User: What surface of the target does this antibody Fv cover?

The target, a Lachnospiraceae sigma factor: MTKEQLGSLILDSERQLYSTAKTILFSDYDCADAIQETIVKAFSNVGTLKNDNYARTWLIRILINECYSLVRKSSKFIPLENLADRQEPESEKQRITVNCIQP

The starting design: VH: QVQLQQSGPELVRPGVSVKISCKGSGYSSKFQLIHWVKQSHAESLEWIGVIITGIGVTNYNQKFKDKATMTVDISSSTAYLELARLTSEDSAIYYCARSILHKNAFEYWGQGTLVTVSS VL: DIVMTQTPKFLLVSAGDKVTITCKASQSVINYLTWYQQKPGQSPKLLIYYDSNRYTGVPDRFTGSGYGTDFTFTISTVQAEDLAVYFCQQTFNRPYTFGGGTKVEIK

Folding the sequences together gives this model.
Amino acid sequence: MTKEQLGSLILDSERQLYSTAKTILFSDYDCADAIQETIVKAFSNVGTLKNDNYARTWLIRILINECYSLVRKSSKFIPLENLADRQEPESEKQRITVNCIQP
Amino acid sequence: QVQLQQSGPELVRPGVSVKISCKGSGYSSKFQLIHWVKQSHAESLEWIGVIITGIGVTNYNQKFKDKATMTVDISSSTAYLELARLTSEDSAIYYCARSILHKNAFEYWGQGTLVTVSS
Amino acid sequence: DIVMTQTPKFLLVSAGDKVTITCKASQSVINYLTWYQQKPGQSPKLLIYYDSNRYTGVPDRFTGSGYGTDFTFTISTVQAEDLAVYFCQQTFNRPYTFGGGTKVEIK
Repeated sequence: MTKEQLGSLILDSERQLYSTAKTILFSDYDCADAIQETIVKAFSNVGTLKNDNYARTWLIRILINECYSLVRKSSKFIPLENLADRQEPESEKQRITVNCIQP
Repeated sequence: QVQLQQSGPELVRPGVSVKISCKGSGYSSKFQLIHWVKQSHAESLEWIGVIITGIGVTNYNQKFKDKATMTVDISSSTAYLELARLTSEDSAIYYCARSILHKNAFEYWGQGTLVTVSS
Repeated sequence: DIVMTQTPKFLLVSAGDKVTITCKASQSVINYLTWYQQKPGQSPKLLIYYDSNRYTGVPDRFTGSGYGTDFTFTISTVQAEDLAVYFCQQTFNRPYTFGGGTKVEIK
């Protein structure tokens, strides 16, 4: 895949990139930041893409990783809701909660 | 705050080329979308294309593919539009405009560069 | 290319009047429809993006609505400073295309 083809794919994927980031992140600023980092990594790693047919899935995978990286940075400030779950609850899907601001 | 400063008006003869500049300011992102727009008269706007800053990747309106060349100088945060083999039909105001990917709307516009092609 | 048909081309109105401008796309653009204002001697300014979202600092009298192919832009109570040409633009598919513009004059 050429850099021109990747640039076109990024432009054509705008709707999916934003909607995907928005399911993980809460603010448009964080979404824009994650998308920016995704673009940087996509161009840096385009040579590792073996099959151009998977380019969109590959691009979205980079984005999801960037989104969760931002969530992990935010989770250094432990959300107050999560303090109640110190007992080992049975089989639950992972949910990451942003900090709550107390009055 | 983002401002786009374009180069001054151009008066040129048919057949020559012109290169218009668009200097960005007031931002920290290296991956911006800079668009170029032609305004031939008050009610005629045409999209020429987009360049992704930082990497220089371009996408052109097919109508302008043989007329326009977009480039960027990352170190100076300056985008360029080169118009080749000018004719009277190329006389227009040319704008640069910036968008961010998720809005796909042109938030910031340069002041415009008047290009006049005269015999 | 997606053709954007904008009507009317010209409006002469009094201050306080309601202005309505329509924009029709030759195929669905979903909600990727933007409205710009261009005052005399100025660059276009963004008013409305994604069909109905007002850009920062844009007064409440400017509204947008629509979906798919049919879009409407309204100035509820036009002011003297609203004298401008108004453009719609689709950003659903490249090349991005503009409507032919609507010139609004205030008498």

Reply: It covers a helical surface where hydrophobic Leu11, Ile35, Ile39, Val40 and Phe43 lie alongside charged Asp12, Glu14 and Arg15. All structures and binding changes here are computed predictions, not measurements. Numbering is sequential along each chain, and residues without a heavy-chain or light-chain label are the target's.

User: Is it an upgrade to put tryptophan in place of heavy-chain Leu33, glutamate in place of heavy-chain Val57 and histidine in place of light-chain Arg94?

Reply: No, a large predicted downgrade, with no reliable binding pose. The original residues contact Leu11, Lys3 and Phe43, and the arginine forms a salt bridge with Asp12. No single swap can be blamed.

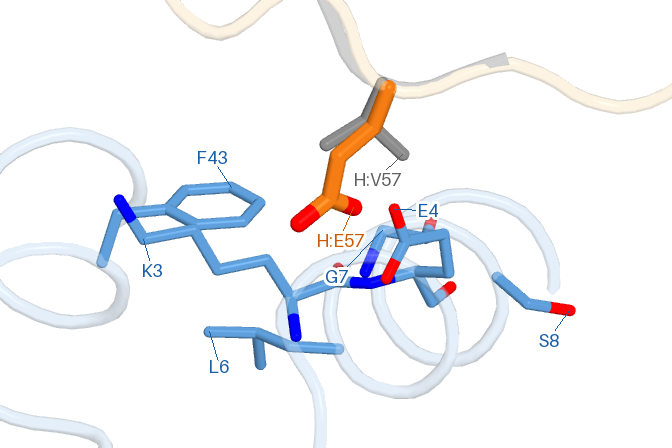
Glutamate in place of heavy-chain Val57, overlaid on the earlier pose near Lys3 and Phe43, with the old side chain gray, the new orange and the target blue. Throughout, dashed lines are the polar contacts of just the one model drawn; a bond that most other predictions lack is treated as absent in the text.

User: Does affinity rise or fall with leucine and tryptophan in place of heavy-chain Phe31 and Leu33, plus glycine and glutamine in place of light-chain Phe92 and Arg94?

Reply: Predicted affinity falls sharply, and the pose is uncertain. The variant removes aromatic rings that lie against Ile39, Val40 and Arg15, along with the charge paired with Asp12.

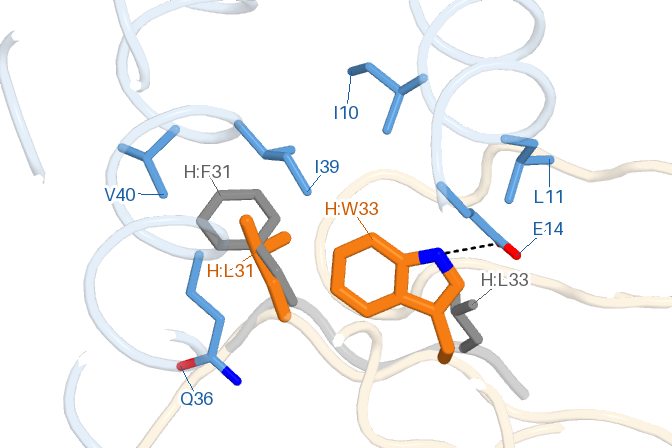
Leucine and tryptophan in place of heavy-chain Phe31 and Leu33, near Leu11 and Ile39.

User: Is binding stronger or weaker with glutamate and valine in place of heavy-chain Phe31 and Ile52, plus leucine in place of light-chain Tyr32?

Reply: Much weaker in the prediction, with no convincing pose. Glutamate probably suits hydrophobic Ile39 and Val40 poorly, though losing the tyrosine against Arg15 could also matter.

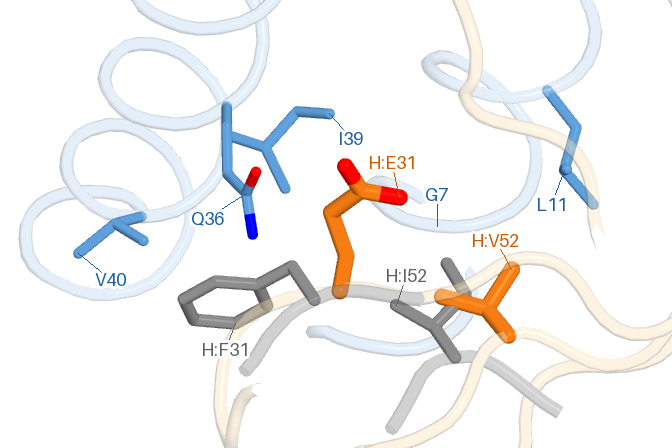
Glutamate and valine in place of heavy-chain Phe31 and Ile52, near Leu11 and Val40.

User: Rate lysine in place of heavy-chain Leu101 as positive, negative or null for affinity.

Reply: Strongly negative, as modelled. This CDR-H3 leucine rests against Glu14 and Ile35, whereas lysine yields no dependable pose. Burying a charge beside Ile35 may cost more than pairing with Glu14 could repay.

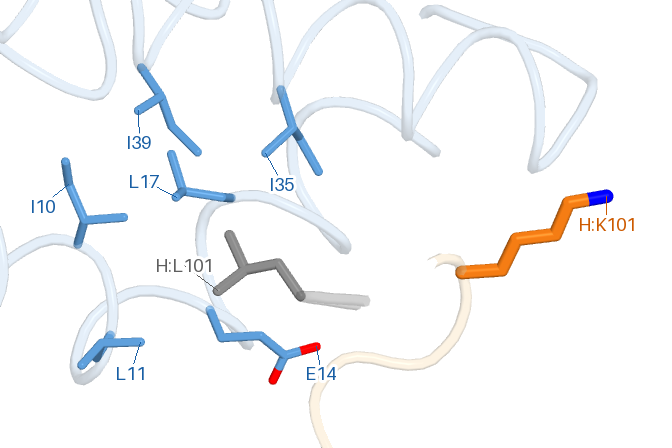
Lysine in place of heavy-chain Leu101, overlaid on the earlier pose near Glu14 and Ile35.

User: What's leucine in place of heavy-chain His102 likely to do to binding?

Reply: Likely nothing, by the prediction. Histidine's contact with Tyr18 gives way to leucine's with Ile35, the pose shifts, and heavy-chain Val50 meets Leu11. These changes may cancel, and the starting design stays.

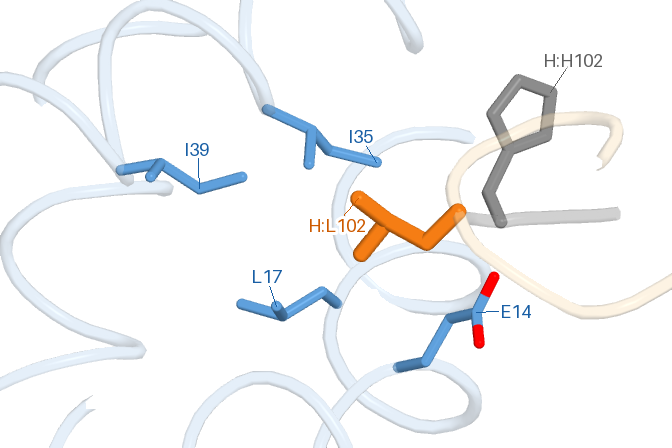
Leucine in place of heavy-chain His102 near Ile35, with the old binder overlaid on the new pose.

User: Are tyrosine, valine and histidine in place of heavy-chain Phe31, Leu101 and Lys103 an upgrade?

Reply: Yes, a predicted upgrade. The CDR-H1 tyrosine keeps the backbone hydrogen bond to Gln36 and the packing against Ile39 and Val40, and also reaches Phe43. Neither valine nor histidine makes a lasting contact, but CDR-H2 gains packing against Lys3, Gly7 and Leu11. Credit cannot be divided, and all three swaps enter the best design so far.

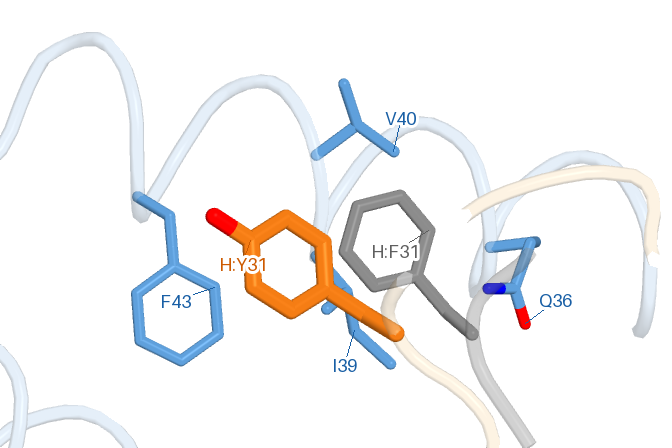
Tyrosine in place of heavy-chain Phe31, near Ile39, Val40 and Phe43.

User: Is affinity gained or lost with threonine and arginine in place of heavy-chain Leu33 and Ile55, plus isoleucine and arginine in place of light-chain Tyr32 and Tyr50?

Reply: Much predicted affinity is lost, and no clear pose emerges. The replaced residues contact Leu11, Lys3, Phe43, Arg15 and Tyr18, so the damage may be widespread.

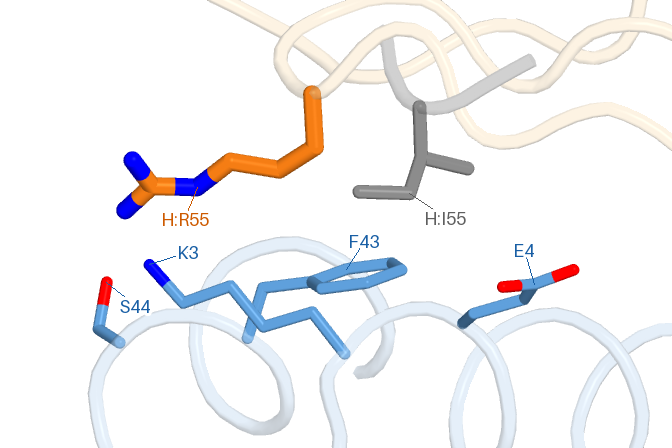
Arginine in place of heavy-chain Ile55, near Lys3 and Phe43.

User: Does arginine in place of heavy-chain Tyr31 make a stronger or weaker binder than the best design so far?

Reply: A far weaker one, as computed, with no trustworthy pose. This lone swap suggests that Ile39, Val40 and Phe43 prefer an aromatic ring to a flexible, charged side chain.

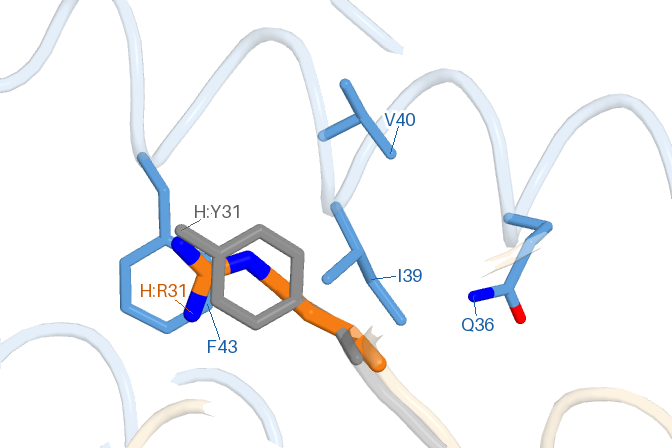
Arginine in place of heavy-chain Tyr31, overlaid on the earlier pose near Ile39 and Phe43.

User: Rate glutamine and glycine in place of heavy-chain Tyr31 and Thr58, plus arginine and phenylalanine in place of light-chain Tyr32 and Tyr49.

Reply: Strongly negative for predicted affinity, with the pose unresolved. The rings against Phe43 and Arg15 disappear, as does the framework hydroxyl available to hydrogen-bond with Asp28.

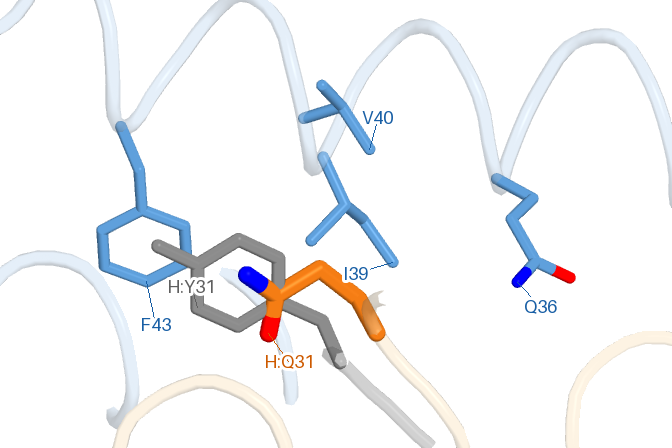
Glutamine in place of heavy-chain Tyr31, near Val40 and Phe43.

User: What are serine, methionine, leucine and tryptophan in place of heavy-chain Ile52, Ile100, His102 and Asn104 likely to do?

Reply: Greatly diminish predicted binding, leaving no credible pose. Of the original residues, only heavy-chain Ile52 sits firmly on the target, at Gly7 and Leu11. Serine may lose that fit, or tryptophan may crowd CDR-H3.

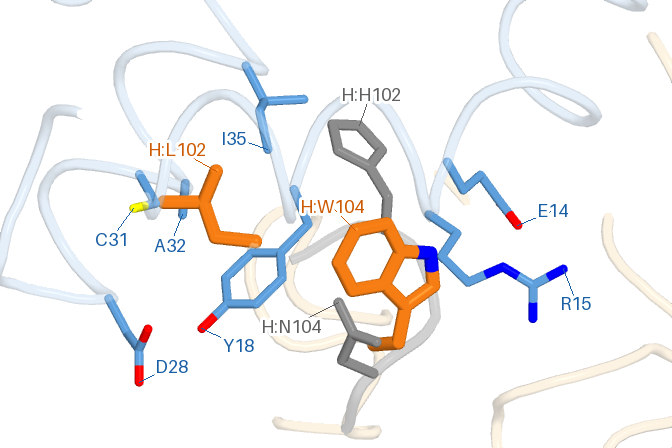
Leucine and tryptophan in place of heavy-chain His102 and Asn104, overlaid on the earlier pose near Tyr18 and Ile35.

User: Are valine, leucine, arginine and glycine in place of heavy-chain Ile55, Ile100, His102 and Asn104 an upgrade?

Reply: No, more of a predicted sidegrade, so none is kept. Valine retains Phe43 but loses Lys3, leucine sits more firmly against Ala32, and arginine only brushes Asp28 and Tyr29.

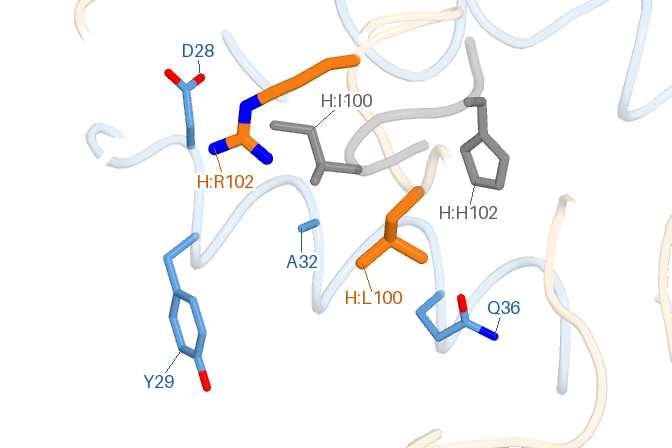
Leucine and arginine in place of heavy-chain Ile100 and His102 near Ala32 and Asp28, with the old binder overlaid on the new pose.

User: Tell me whether affinity rises or falls with lysine in place of heavy-chain Tyr31, plus valine, lysine and glutamate in place of light-chain Tyr32, Asn53 and Arg94.

Reply: Computed affinity falls steeply, with no reliable pose. Besides removing two rings, the variant reverses a charge paired with Asp12 and Glu14, plausibly turning attraction into repulsion.

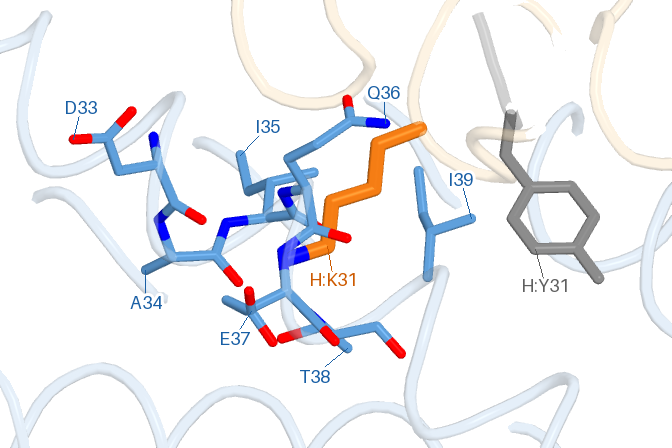
Lysine in place of heavy-chain Tyr31, overlaid on the earlier pose near Gln36 and Ile39.

User: Is binding stronger or weaker with threonine, asparagine, valine and leucine in place of heavy-chain Tyr31, Val50, Asn59 and His102?

Reply: Far weaker, as modelled, and the binder's placement is uncertain. Threonine probably cannot span the patch that tyrosine covers, while asparagine puts a polar group where valine meets Leu11.

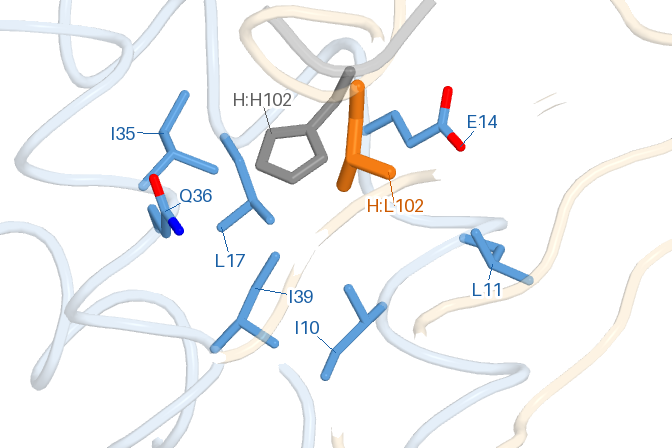
Leucine in place of heavy-chain His102, near Glu14 and Ile35.

User: Rate glycine in place of heavy-chain His102.

Reply: Positive, most likely, for predicted affinity. Histidine only grazes Ile35, whereas glycine's backbone hydrogen-bonds to Glu14. Heavy-chain Val101 gains contact with Ile39, although light-chain Tyr96 loses its hydrogen bond to Glu14. Removing bulk may let the loop settle closer, and the glycine is carried forward.

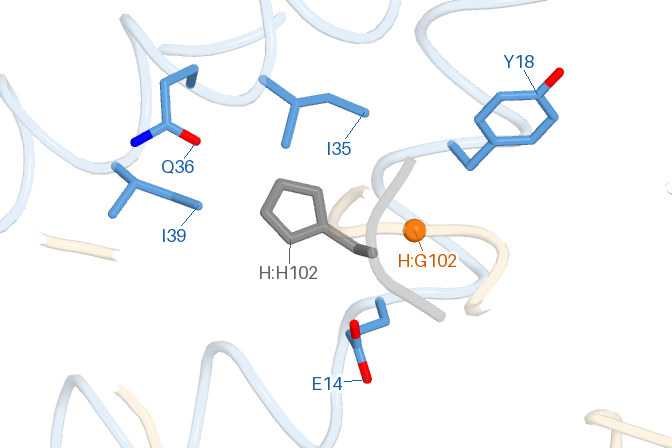
Glycine in place of heavy-chain His102, near Glu14, Ile35 and Ile39.

User: What's the likely effect of valine and glycine in place of heavy-chain Ile52 and Asn104, plus tryptophan and valine in place of light-chain Tyr50 and Phe92?

Reply: They are expected to diminish binding. The heavy-chain swaps lose packing against Gly7 and a hydrogen bond to Glu14. Tryptophan preserves the Tyr18 contact, while the light-chain valine keeps the backbone bond to Arg15 but loses the packing there.

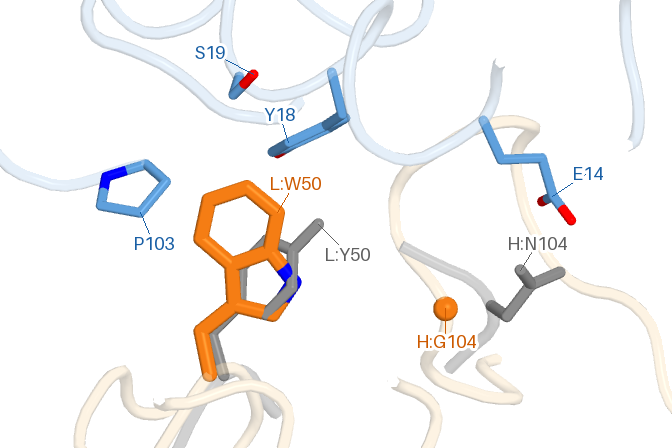
Tryptophan in place of light-chain Tyr50 and glycine in place of heavy-chain Asn104, near Tyr18 and Glu14.

User: Are valine and lysine in place of heavy-chain Ile55 and Ile100, plus serine and lysine in place of light-chain Thr91 and Arg94, an upgrade?

Reply: Yes, a computed upgrade, and all four carry forward. The light-chain lysine keeps the Glu14 salt bridge and the hydrogen bond to Leu11's backbone, but loses Asp12. Valine retains Phe43, the heavy-chain lysine skims Glu14 and Ala32, and serine makes no lasting contact. Elsewhere, packing appears at Ser8 and Asp28 while a hydrogen bond to Asp28 goes. These mixed changes don't clearly explain the gain.

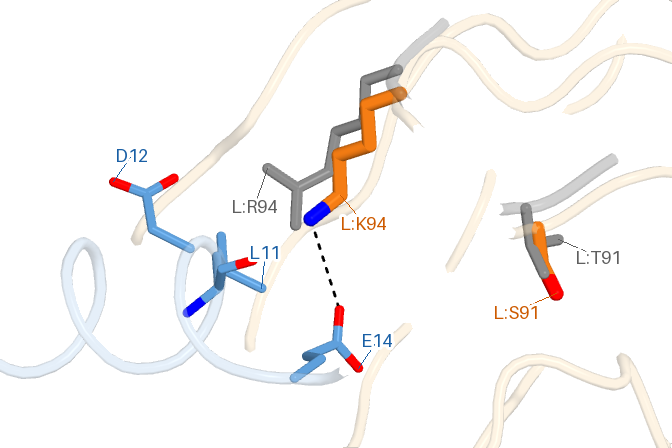
Serine and lysine in place of light-chain Thr91 and Arg94, near Leu11, Asp12 and Glu14.

User: Is affinity gained or lost with serine and aspartate in place of heavy-chain Gly102 and Asn104, plus glutamate in place of light-chain Lys94?

Reply: A large loss is predicted. Serine adds a hydrogen bond to Glu14, but glutamate loses lysine's contacts, and the shifted pose takes heavy-chain Tyr31 off Ile39 and Val40. The acidic patch may repel the added negative charges.

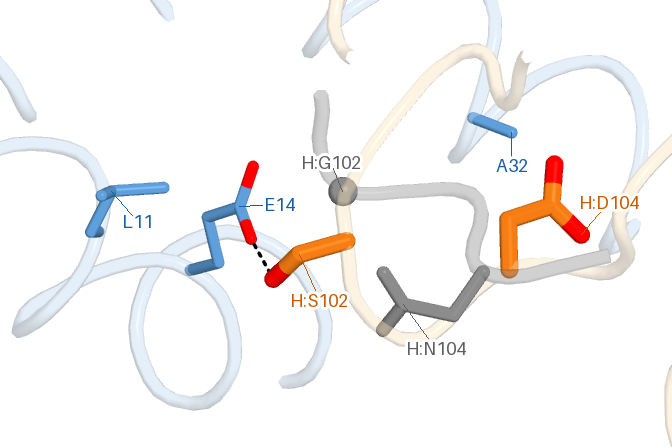
Serine and aspartate in place of heavy-chain Gly102 and Asn104 near Glu14 and Ala32, with the old binder overlaid on the new pose.

User: Is binding stronger or weaker with tyrosine and serine in place of heavy-chain Val50 and Val57, plus asparagine in place of light-chain Tyr49?

Reply: Neither; predicted binding is equivalent, so the swaps are dropped. Tyrosine hydrogen-bonds to Glu14 and Leu11's backbone, and serine to Glu4's backbone. Losing the Glu14 salt bridge and some packing at Asp28 may offset those gains.

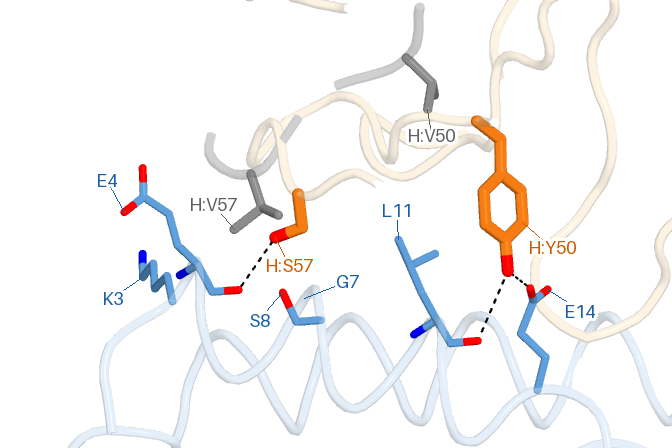
Tyrosine and serine in place of heavy-chain Val50 and Val57, near Glu4, Leu11 and Glu14.

User: Which design is best overall, and what does this target want?

Reply: The best carries heavy-chain Tyr31, Val55, Lys100, Val101, Gly102 and His103 with light-chain Ser91 and Lys94. It is predicted to bind far better than the start, through a confidently modelled interface.

Its sequence: VH: QVQLQQSGPELVRPGVSVKISCKGSGYSSKYQLIHWVKQSHAESLEWIGVIITGVGVTNYNQKFKDKATMTVDISSSTAYLELARLTSEDSAIYYCARSKVGHNAFEYWGQGTLVTVSS VL: DIVMTQTPKFLLVSAGDKVTITCKASQSVINYLTWYQQKPGQSPKLLIYYDSNRYTGVPDRFTGSGYGTDFTFTISTVQAEDLAVYFCQQSFNKPYTFGGGTKVEIK

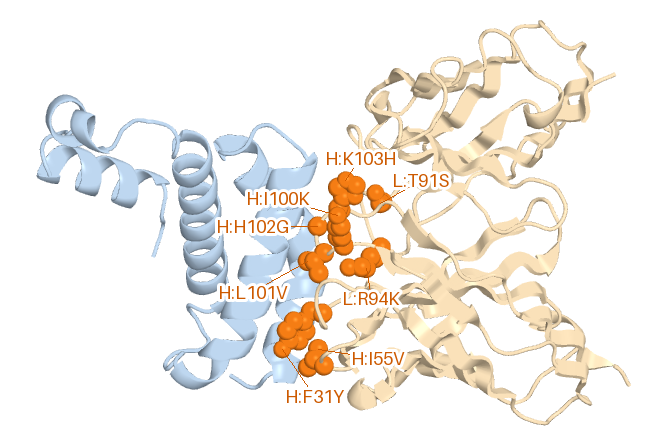
The final complex, with the target pale blue, the binder pale orange and side chains that differ from the start as orange spheres.

The predictions favor an aromatic ring at heavy-chain position 31, covering Ile39, Val40 and Phe43. They favor aliphatic side chains at heavy-chain 52 and 55, against Gly7, Leu11 and Phe43, and at heavy-chain 101, against Ile10, Ile35 and Ile39. Glycine suits heavy-chain 102, where the backbone bonds to Glu14, while heavy-chain 50 and 57 appear more tolerant.

They also favor aromatics at light-chain 32 and 92 against Arg15 and at light-chain 50 against Tyr18, plus a positive charge at light-chain 94 for Glu14. The clearest things to avoid are arginine at heavy-chain 31 and lysine at heavy-chain 101. Combined swaps also argue, less directly, against stripping away the interface's aromatic rings or adding negative charge near Asp12 and Glu14.